Interface mutations in a minibinder against archaeal translation initiation factor 2 subunit beta

This site on archaeal translation initiation factor 2 subunit beta poses a mixed chemical problem: a binder must cover aromatic and aliphatic side chains on helices while accommodating the charged and polar groups around them. The starting binder has 64 residues and three helices. All structures and binding changes described here are computed predictions, not observations.

Target sequence: MEQGYNELLDRAWGSLPDNLKEHSRFEIPKADTFIEGNQTTIRNFNEIANALGRDPKYLMTYLFKELAAPGVYDGNRVVIQRVLKQGVIEQKINAYALEYVICHECQRPDTEIAELAGQKIIKCQACGAWKPMRRIK

Starting binder sequence: NMRRLMRLHRRLKRMLARGAAVSMAERVAFAEDVLDGAERATSEAENRMLIRMIRMARRMPPPQ

Computed backbone of the complex, before any changes:
Amino acid sequence: MEQGYNELLDRAWGSLPDNLKEHSRFEIPKADTFIEGNQTTIRNFNEIANALGRDPKYLMTYLFKELAAPGVYDGNRVVIQRVLKQGVIEQKINAYALEYVICHECQRPDTEIAELAGQKIIKCQACGAWKPMRRIK
Amino acid sequence: NMRRLMRLHRRLKRMLARGAAVSMAERVAFAEDVLDGAERATSEAENRMLIRMIRMARRMPPPQ
Repeated sequence: MEQGYNELLDRAWGSLPDNLKEHSRFEIPKADTFIEGNQTTIRNFNEIANALGRDPKYLMTYLFKELAAPGVYDGNRVVIQRVLKQGVIEQKINAYALEYVICHECQRPDTEIAELAGQKIIKCQACGAWKPMRRIK
Repeated sequence: NMRRLMRLHRRLKRMLARGAAVSMAERVAFAEDVLDGAERATSEAENRMLIRMIRMARRMPPPQ
């Protein structure tokens, strides 16, 4: 019998050094989404932004652009003016993490947005690598 | 092996963007390449990249 997707991932996981797993635990909270009418609410938006180590404004800007939909942030939750399944929202959040949060050199999530000579950069706190922050348009 | 892992990372990004539209066959092929990469990995950077990729890959929504 052929192994499935999750079984293969679990085998790969098991072959990796445990000490790296303990010190680099990075879990994005599951998006707590709620569809009402023609709107989708993310009730735990602050929690997600905090787990990414980012100001909610950066994540909000990315999501509204990537979902091609307007929305509002009320300081705790986000309401998007489009019906969106939870999986679509989490897909975009995961893509944000890979692009803007994970260090491309050491693959740790210990990054922050900083400035270098007036330009915004993504700087890794773990290995010191940095790159220019790609503008979200 | 790092170049291979970088290509896998880009592949994961494309899969995450497609989400539920990614077939089980494509997912299994990706996971097989991740397992091969994990068995070949020799550096801390490679191992950390694999750990990250697996965590993100586990978040793929169920296929349509």

Each trial mutates the incumbent, the best design so far. Residues belong to the binder unless introduced as target residues.

Trial 1 introduces p.Ala17Ile/p.Asn47Gln/p.Arg55Pro. The Ala17 backbone hydrogen-bonds to target Gln91, Asn47 touches target Pro17, and Arg55 lies against target Trp13 while bonding to the target Lys21 backbone. With these mutations, predicted binding comes out much stronger, and all three are kept. Ile17 adds target Ala95 and Leu98, Gln47 adds target Leu16 and Leu20, and Pro55 meets target Trp13 and Glu27. Wider nonpolar coverage probably helps, though no single mutation can be credited.

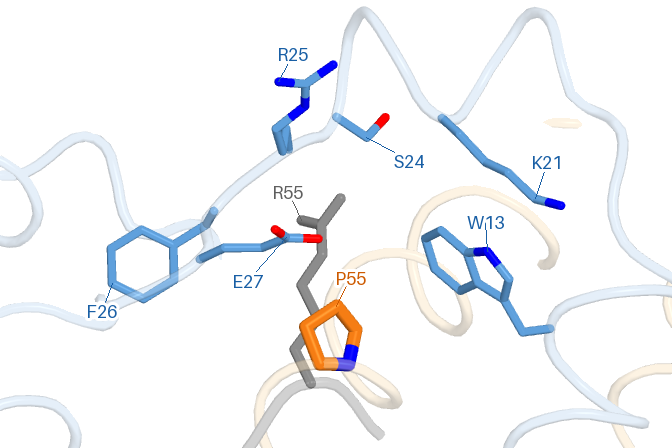
The p.Arg55Pro site near target Trp13 and Glu27, with the old side chain gray, the new one orange and target residues blue. Dashes in these pictures mark polar contacts in a single prediction; the text goes by what most predictions agree on, which may be fewer bonds.

Trial 2 tests p.Ala38Arg/p.Arg48Glu/p.Arg59Tyr. Ala38 touches target Ala12 and Leu16, and Arg48 target Leu20 and Ser24. Arg59 forms a salt bridge with target Glu90 and hydrogen bonds with target Ile28 and Asn94. On this prediction, the set would make binding much weaker. Arg38 bonds to target Ser15, but Glu48 makes little contact and Tyr59 merely rests against target Asn94. Losing the Arg59 polar network is a plausible cause.

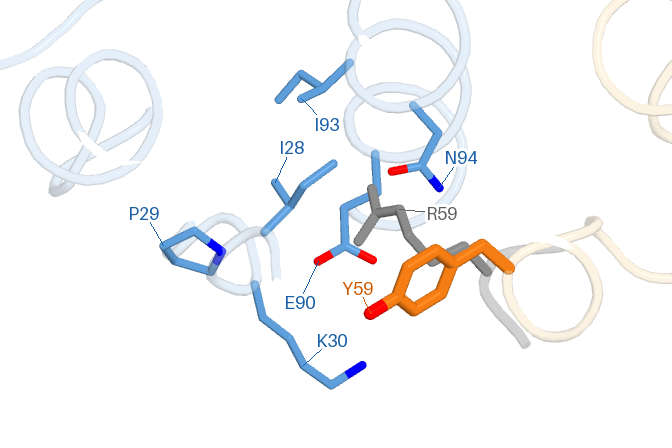
The p.Arg59Tyr site with target Ile28, Glu90 and Asn94.

Trial 3 makes p.Ala20Pro/p.Ala31Val. Loop residue Ala20 has no persistent partner, while Ala31 in helix 2 faces target Tyr5, Leu8 and Leu9. Once both are introduced, the modelled interaction strengthens, giving a new incumbent. Pro20 reaches target Gln91, and Val31 keeps alanine's partners. Proline may stiffen the loop, and valine may fill the hydrophobic patch better.

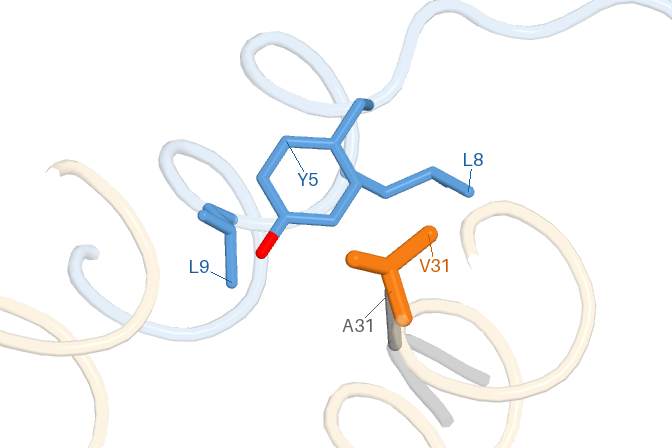
The p.Ala31Val site with target Tyr5, Leu8 and Leu9.

Trial 4 applies p.Asp33Glu/p.Arg48Leu. Asp33 lacks a lasting contact, and Arg48 leans on target Leu20. In summary, the predicted change is about neutral, and the incumbent stays. Glu33 remains unengaged and Leu48 retains target Leu20, suggesting that either side chain at position 48 supplies enough hydrocarbon.

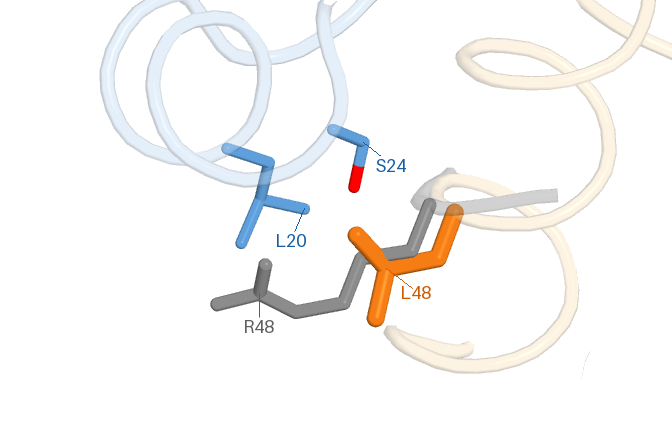
The p.Arg48Leu site with target Leu20 and Ser24.

Trial 5 introduces p.Met24Asp/p.Glu39Lys in helix 2. Met24 has no regular partner, and Glu39 grazes target Arg11 and Ser15. The pair leaves predicted affinity essentially as is and is not kept. Asp24 gains no contact, and Lys39 sits near the likewise positive target Arg11, perhaps too peripherally to matter.

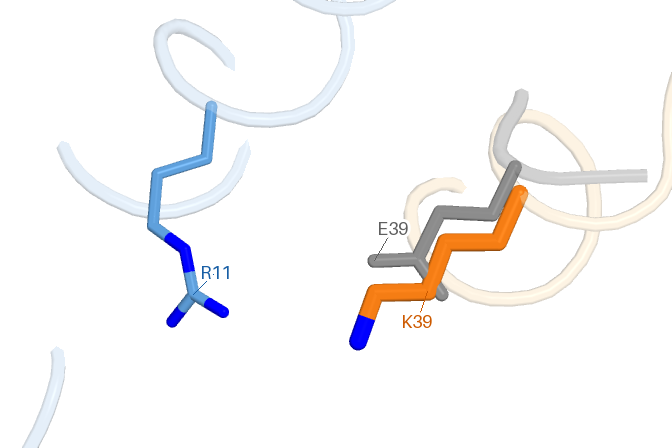
The p.Glu39Lys site with target Arg11.

Trial 6 tests p.Leu16Tyr/p.Val34Tyr/p.Ala38Leu. Leu16 contacts target Asn94 and Leu98, Val34 skims target Leu9 and Ala12, and Ala38 abuts target Ala12. With this set, predicted binding comes out far weaker than for the incumbent. The variant cannot be placed reliably, so crowding by the larger side chains is only a conjecture.

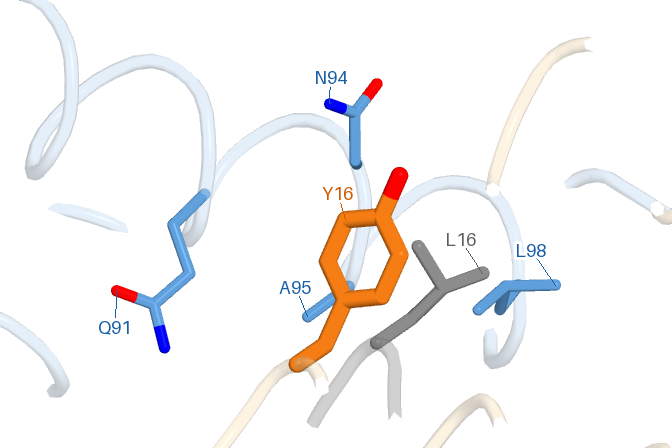
The p.Leu16Tyr site with target Asn94 and Leu98.

Trial 7 makes p.His9Phe/p.Glu39Lys/p.Pro63Ala. His9 touches target Gln107, Glu39 grazes target Arg11 and Ser15, and Pro63 has no persistent partner. On this prediction, binding would be stronger, and all three are carried forward. Phe9 keeps target Gln107, Lys39 again neighbors target Arg11, and Ala63 stays unengaged. Since Lys39 was part of a neutral pair earlier, the less polar Phe9 is a likelier contributor, although the contacts do not settle this.

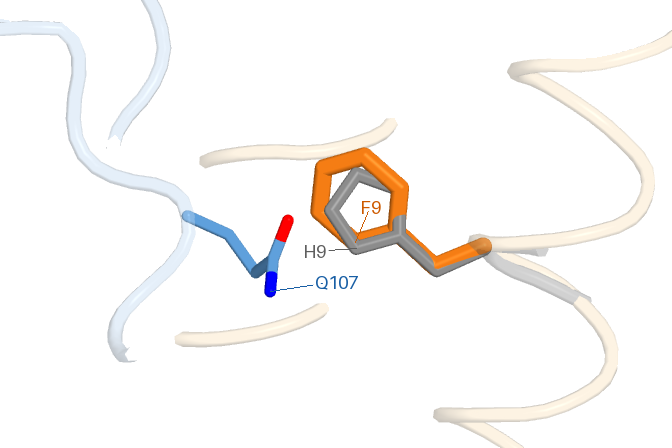
The p.His9Phe site with target Gln107.

Trial 8 applies p.Ile17Ala/p.Val31Ala/p.Pro55Arg. Ile17 covers target Ala95 and Leu98, Val31 the patch around target Leu8, and Pro55 target Trp13. Once these starting residues return, the modelled interaction weakens sharply. Arg55 regains its bond to target Lys21 and Ala31 keeps its partners, but Ala17 scarcely reaches the target. Lost hydrophobic burial probably outweighs the recovered bond.

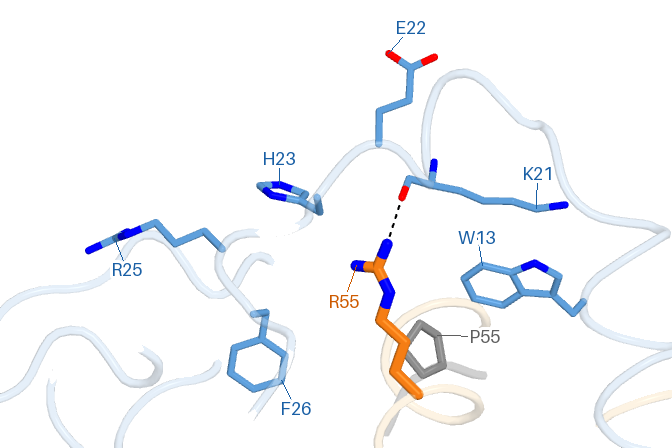
The p.Pro55Arg site with target Trp13 and Lys21.

Trial 9 introduces p.Gly19His/p.Leu35His/p.Ala38Tyr. Gly19 brushes target Gln91, Leu35 lies on target Arg11 and Ala12, and Ala38 shares target Ala12. The predicted result is a large setback. His19 remains marginal, His35 bonds to the target Leu8 backbone but leaves target Ala12, and Tyr38 extends to target Ser15. Added polarity and bulk may spoil the close fit between helices.

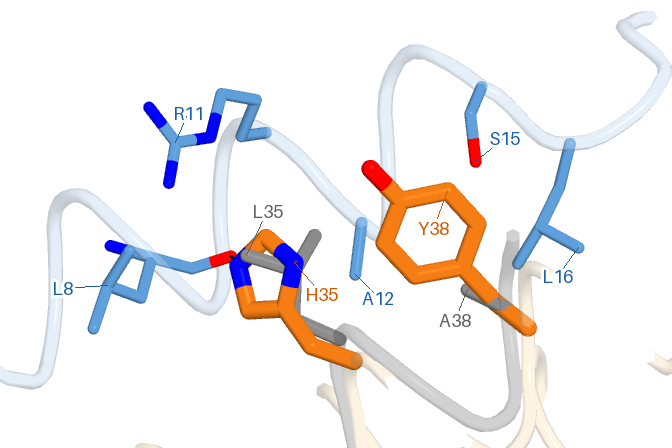
The p.Leu35His/p.Ala38Tyr sites with target Leu8, Arg11, Ala12 and Ser15.

Trial 10 tests p.Arg27Thr/p.Val31Met/p.Arg52Tyr. Arg27 and Val31 both touch target Tyr5, and Arg52 lies against target Gln107 and the like-charged target Arg108. The set greatly weakens predicted affinity. Thr27 and Met31 keep their partners and Tyr52 hydrogen-bonds to target Arg108, so local contacts explain little. Backbone bonds from Ala57 to target Tyr5 and from Arg59 to target Asn94 disappear, possibly reflecting poorer seating of helix 3.

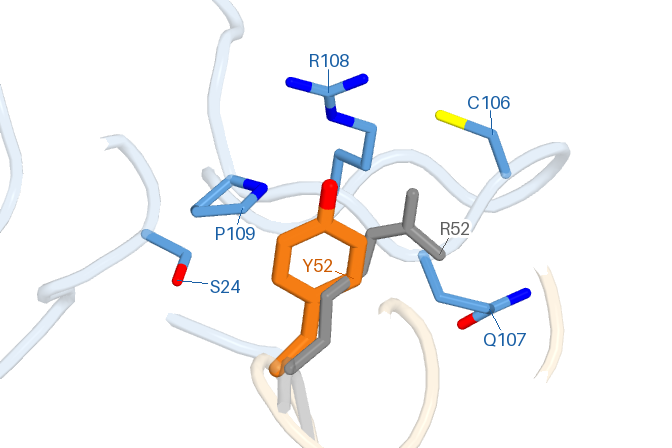
The p.Arg52Tyr site with target Gln107, Arg108 and Pro109.

Trial 11 makes p.Arg58Pro/p.Arg59Gly. These arginines form salt bridges with target Asp10 and Glu90, respectively. With both replaced, computed binding comes out much weaker than for the incumbent. The binder shifts, the Pro58 backbone bonds to target Tyr5, and Gly59 hardly makes contact. Both salt bridges are gone, and proline and glycine may also fray the end of helix 3.

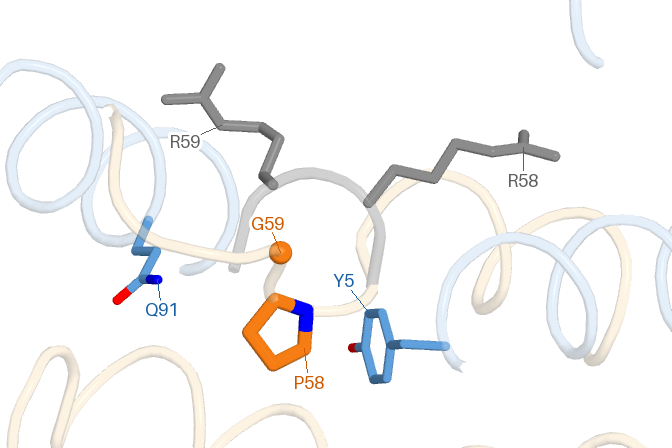
The p.Arg58Pro/p.Arg59Gly sites with target Tyr5 and Gln91, the old binder superimposed on the new pose.

Trial 12 applies p.Ile51Asn/p.Pro55Tyr. Ile51 nestles among target Trp13, Leu16, Leu20 and Lys21, and Pro55 shares that tryptophan. On this prediction, the pair would make binding far weaker. Asn51 hydrogen-bonds to target Trp13, while Tyr55 leaves it and bonds to the backbone of target Phe26, Glu27 and Ile28. These bonds probably cannot repay the loss of nonpolar packing.

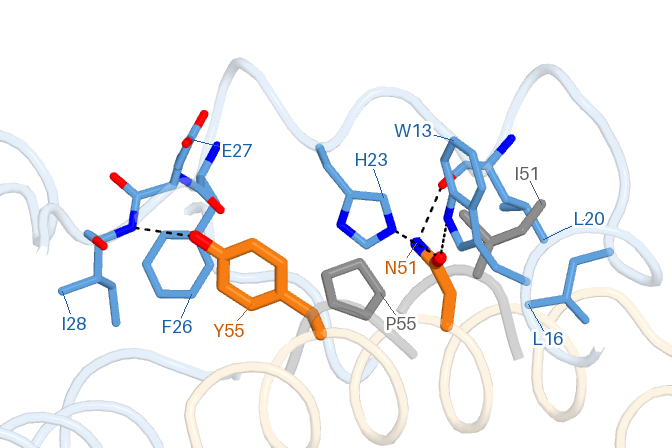
The p.Ile51Asn/p.Pro55Tyr sites with target Trp13, Leu16, Leu20 and Phe26.

Trial 13 introduces p.Lys13Asp/p.Ala38Tyr/p.Met60Gln. Lys13 lies along target Leu98 and bonds to target Gln107, Ala38 meets target Ala12, and Met60 touches target Tyr5. Once these mutations are made, the modelled interaction weakens greatly. No dependable arrangement emerges, so contacts cannot explain the result, though enlargement of position 38 again accompanies a loss.

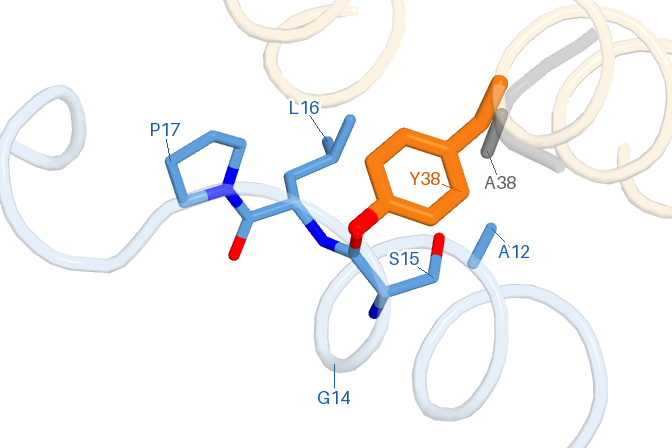
The p.Ala38Tyr site with target Ala12, Ser15 and Leu16, the variant superimposed on the earlier design's pose.

Trial 14 tests p.Lys13Trp/p.Ala38Ile/p.Arg48Lys. Lys13 and Ala38 have the partners just described, and in this incumbent Arg48 touches target Leu20 and pairs with target Glu22. Overall, the prediction is a major setback. Trp13 adds target Phe26, Ala97 and Ile102 but forfeits the bond to target Gln107. Ile38 trades target Ala12 for target Leu16, and Lys48 loses the salt bridge. The extra bulk may unseat the helices despite offering more hydrophobic surface.

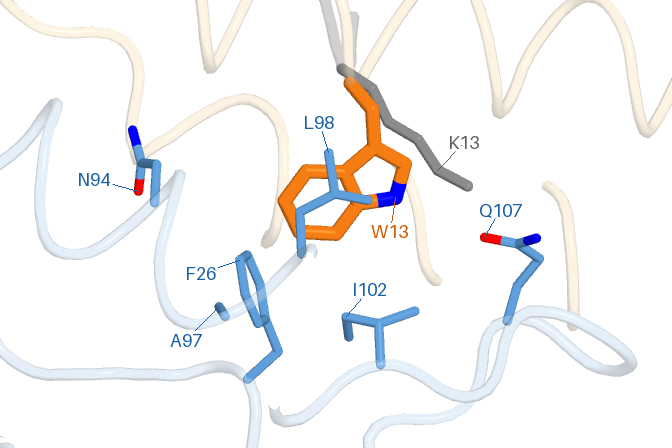
The p.Lys13Trp site with target Phe26, Leu98, Ile102 and Gln107.

Trial 15 makes p.Lys13Arg/p.Ile17Ala/p.Val31Ala. Lys13 and Ile17 share target Leu98, and Val31 faces target Tyr5, Leu8 and Leu9. The set markedly weakens expected affinity. Arg13 preserves lysine's contacts and adds target His104, and Ala31 keeps its neighbors, but Ala17 retains only its backbone bond. Because Pro55 is present here, the two alanines shared with trial 8 are the likelier cause.

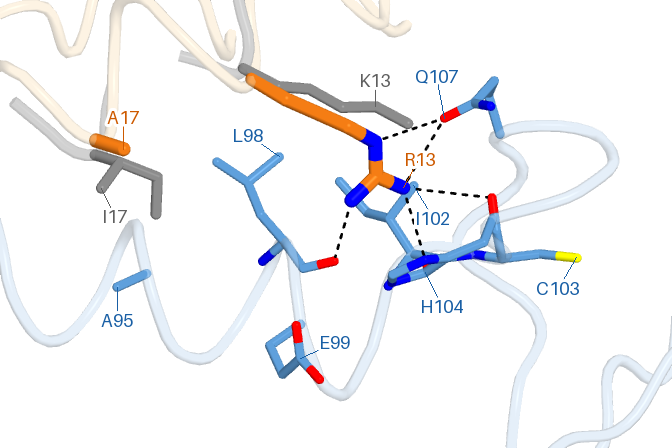
The p.Lys13Arg/p.Ile17Ala sites with target Ala95, Leu98, His104 and Gln107.

Trial 16 applies p.Ile17His/p.Arg27Asn/p.Met49Leu. Ile17 covers target Ala95 and Leu98, Arg27 touches target Tyr5, and Met49 has no lasting partner. With these mutations, predicted binding comes out far weaker than for the incumbent. Asn27 keeps target Tyr5 and Leu49 reaches target Gln107, but His17 loses isoleucine's packing, again suggesting that position 17 needs aliphatic bulk.

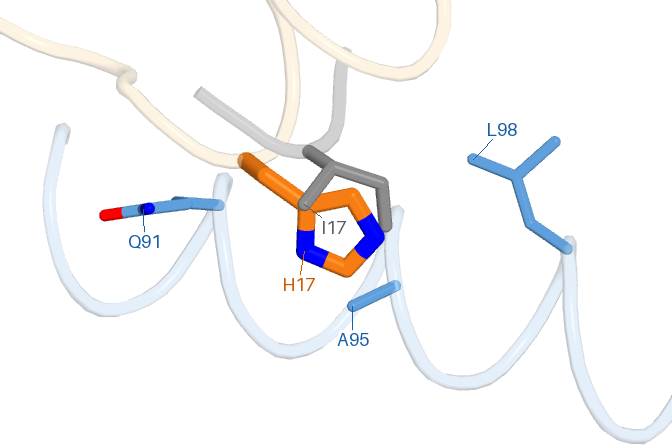
The p.Ile17His site with target Gln91, Ala95 and Leu98.

Trial 17 introduces p.Leu16Phe/p.Ile54Met/p.Pro61Glu. Leu16 contacts target Asn94 and Leu98; Ile54, target Leu9, Ala12 and Trp13; and Pro61, target Gly87 and Gln91. On this prediction, binding would be much weaker. Phe16 keeps its partners, Met54 loses target Leu9, and Glu61 moves to target Tyr5 and Asn6. Ile17 also loses its packing, perhaps displaced by the neighboring ring.

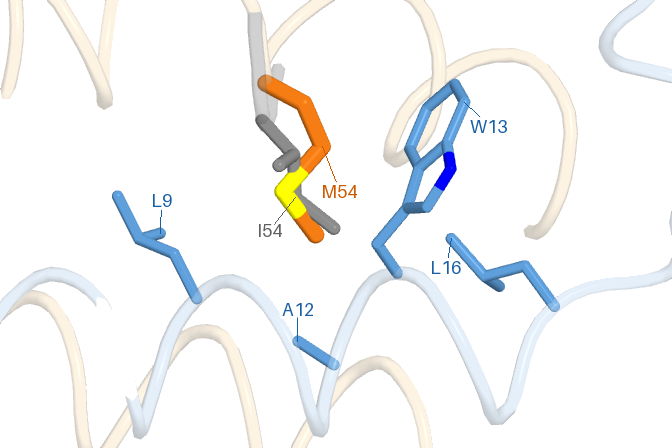
The p.Ile54Met site with target Leu9, Ala12 and Trp13.

The best design is the incumbent from trial 7, which combines the mutations of trials 1, 3 and 7 and is predicted to bind far more strongly than the starting binder.

Final binder sequence: NMRRLMRLFRRLKRMLIRGPAVSMAERVAFVEDVLDGAKRATSEAEQRMLIRMIPMARRMPPAQ

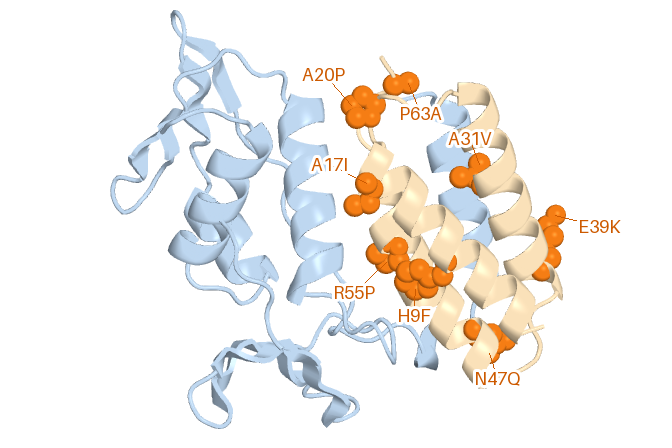
The whole final complex, with the target pale blue, the binder pale orange and side chains that differ from the start as orange spheres.

The predictions favor closely fitted aliphatic side chains, although every trial changes several positions and individual preferences remain inferences. Leu16 and Ile17 cover the region of target Leu98, Val31 and Leu35 follow the target helix from Tyr5 to Ala12, and Ile51, Ile54 and Pro55 surround target Trp13. Around this core, they favor long basic side chains: Lys13 toward target Gln107, Arg58 toward target Asp10, and Arg59 toward target Ile28, Glu90 and Asn94. They disfavor enlarging Ala38, placing aromatic rings at position 16, shrinking Ile17, and exchanging nonpolar residues at positions 17, 35 or 51 for polar ones, even where a new hydrogen bond forms.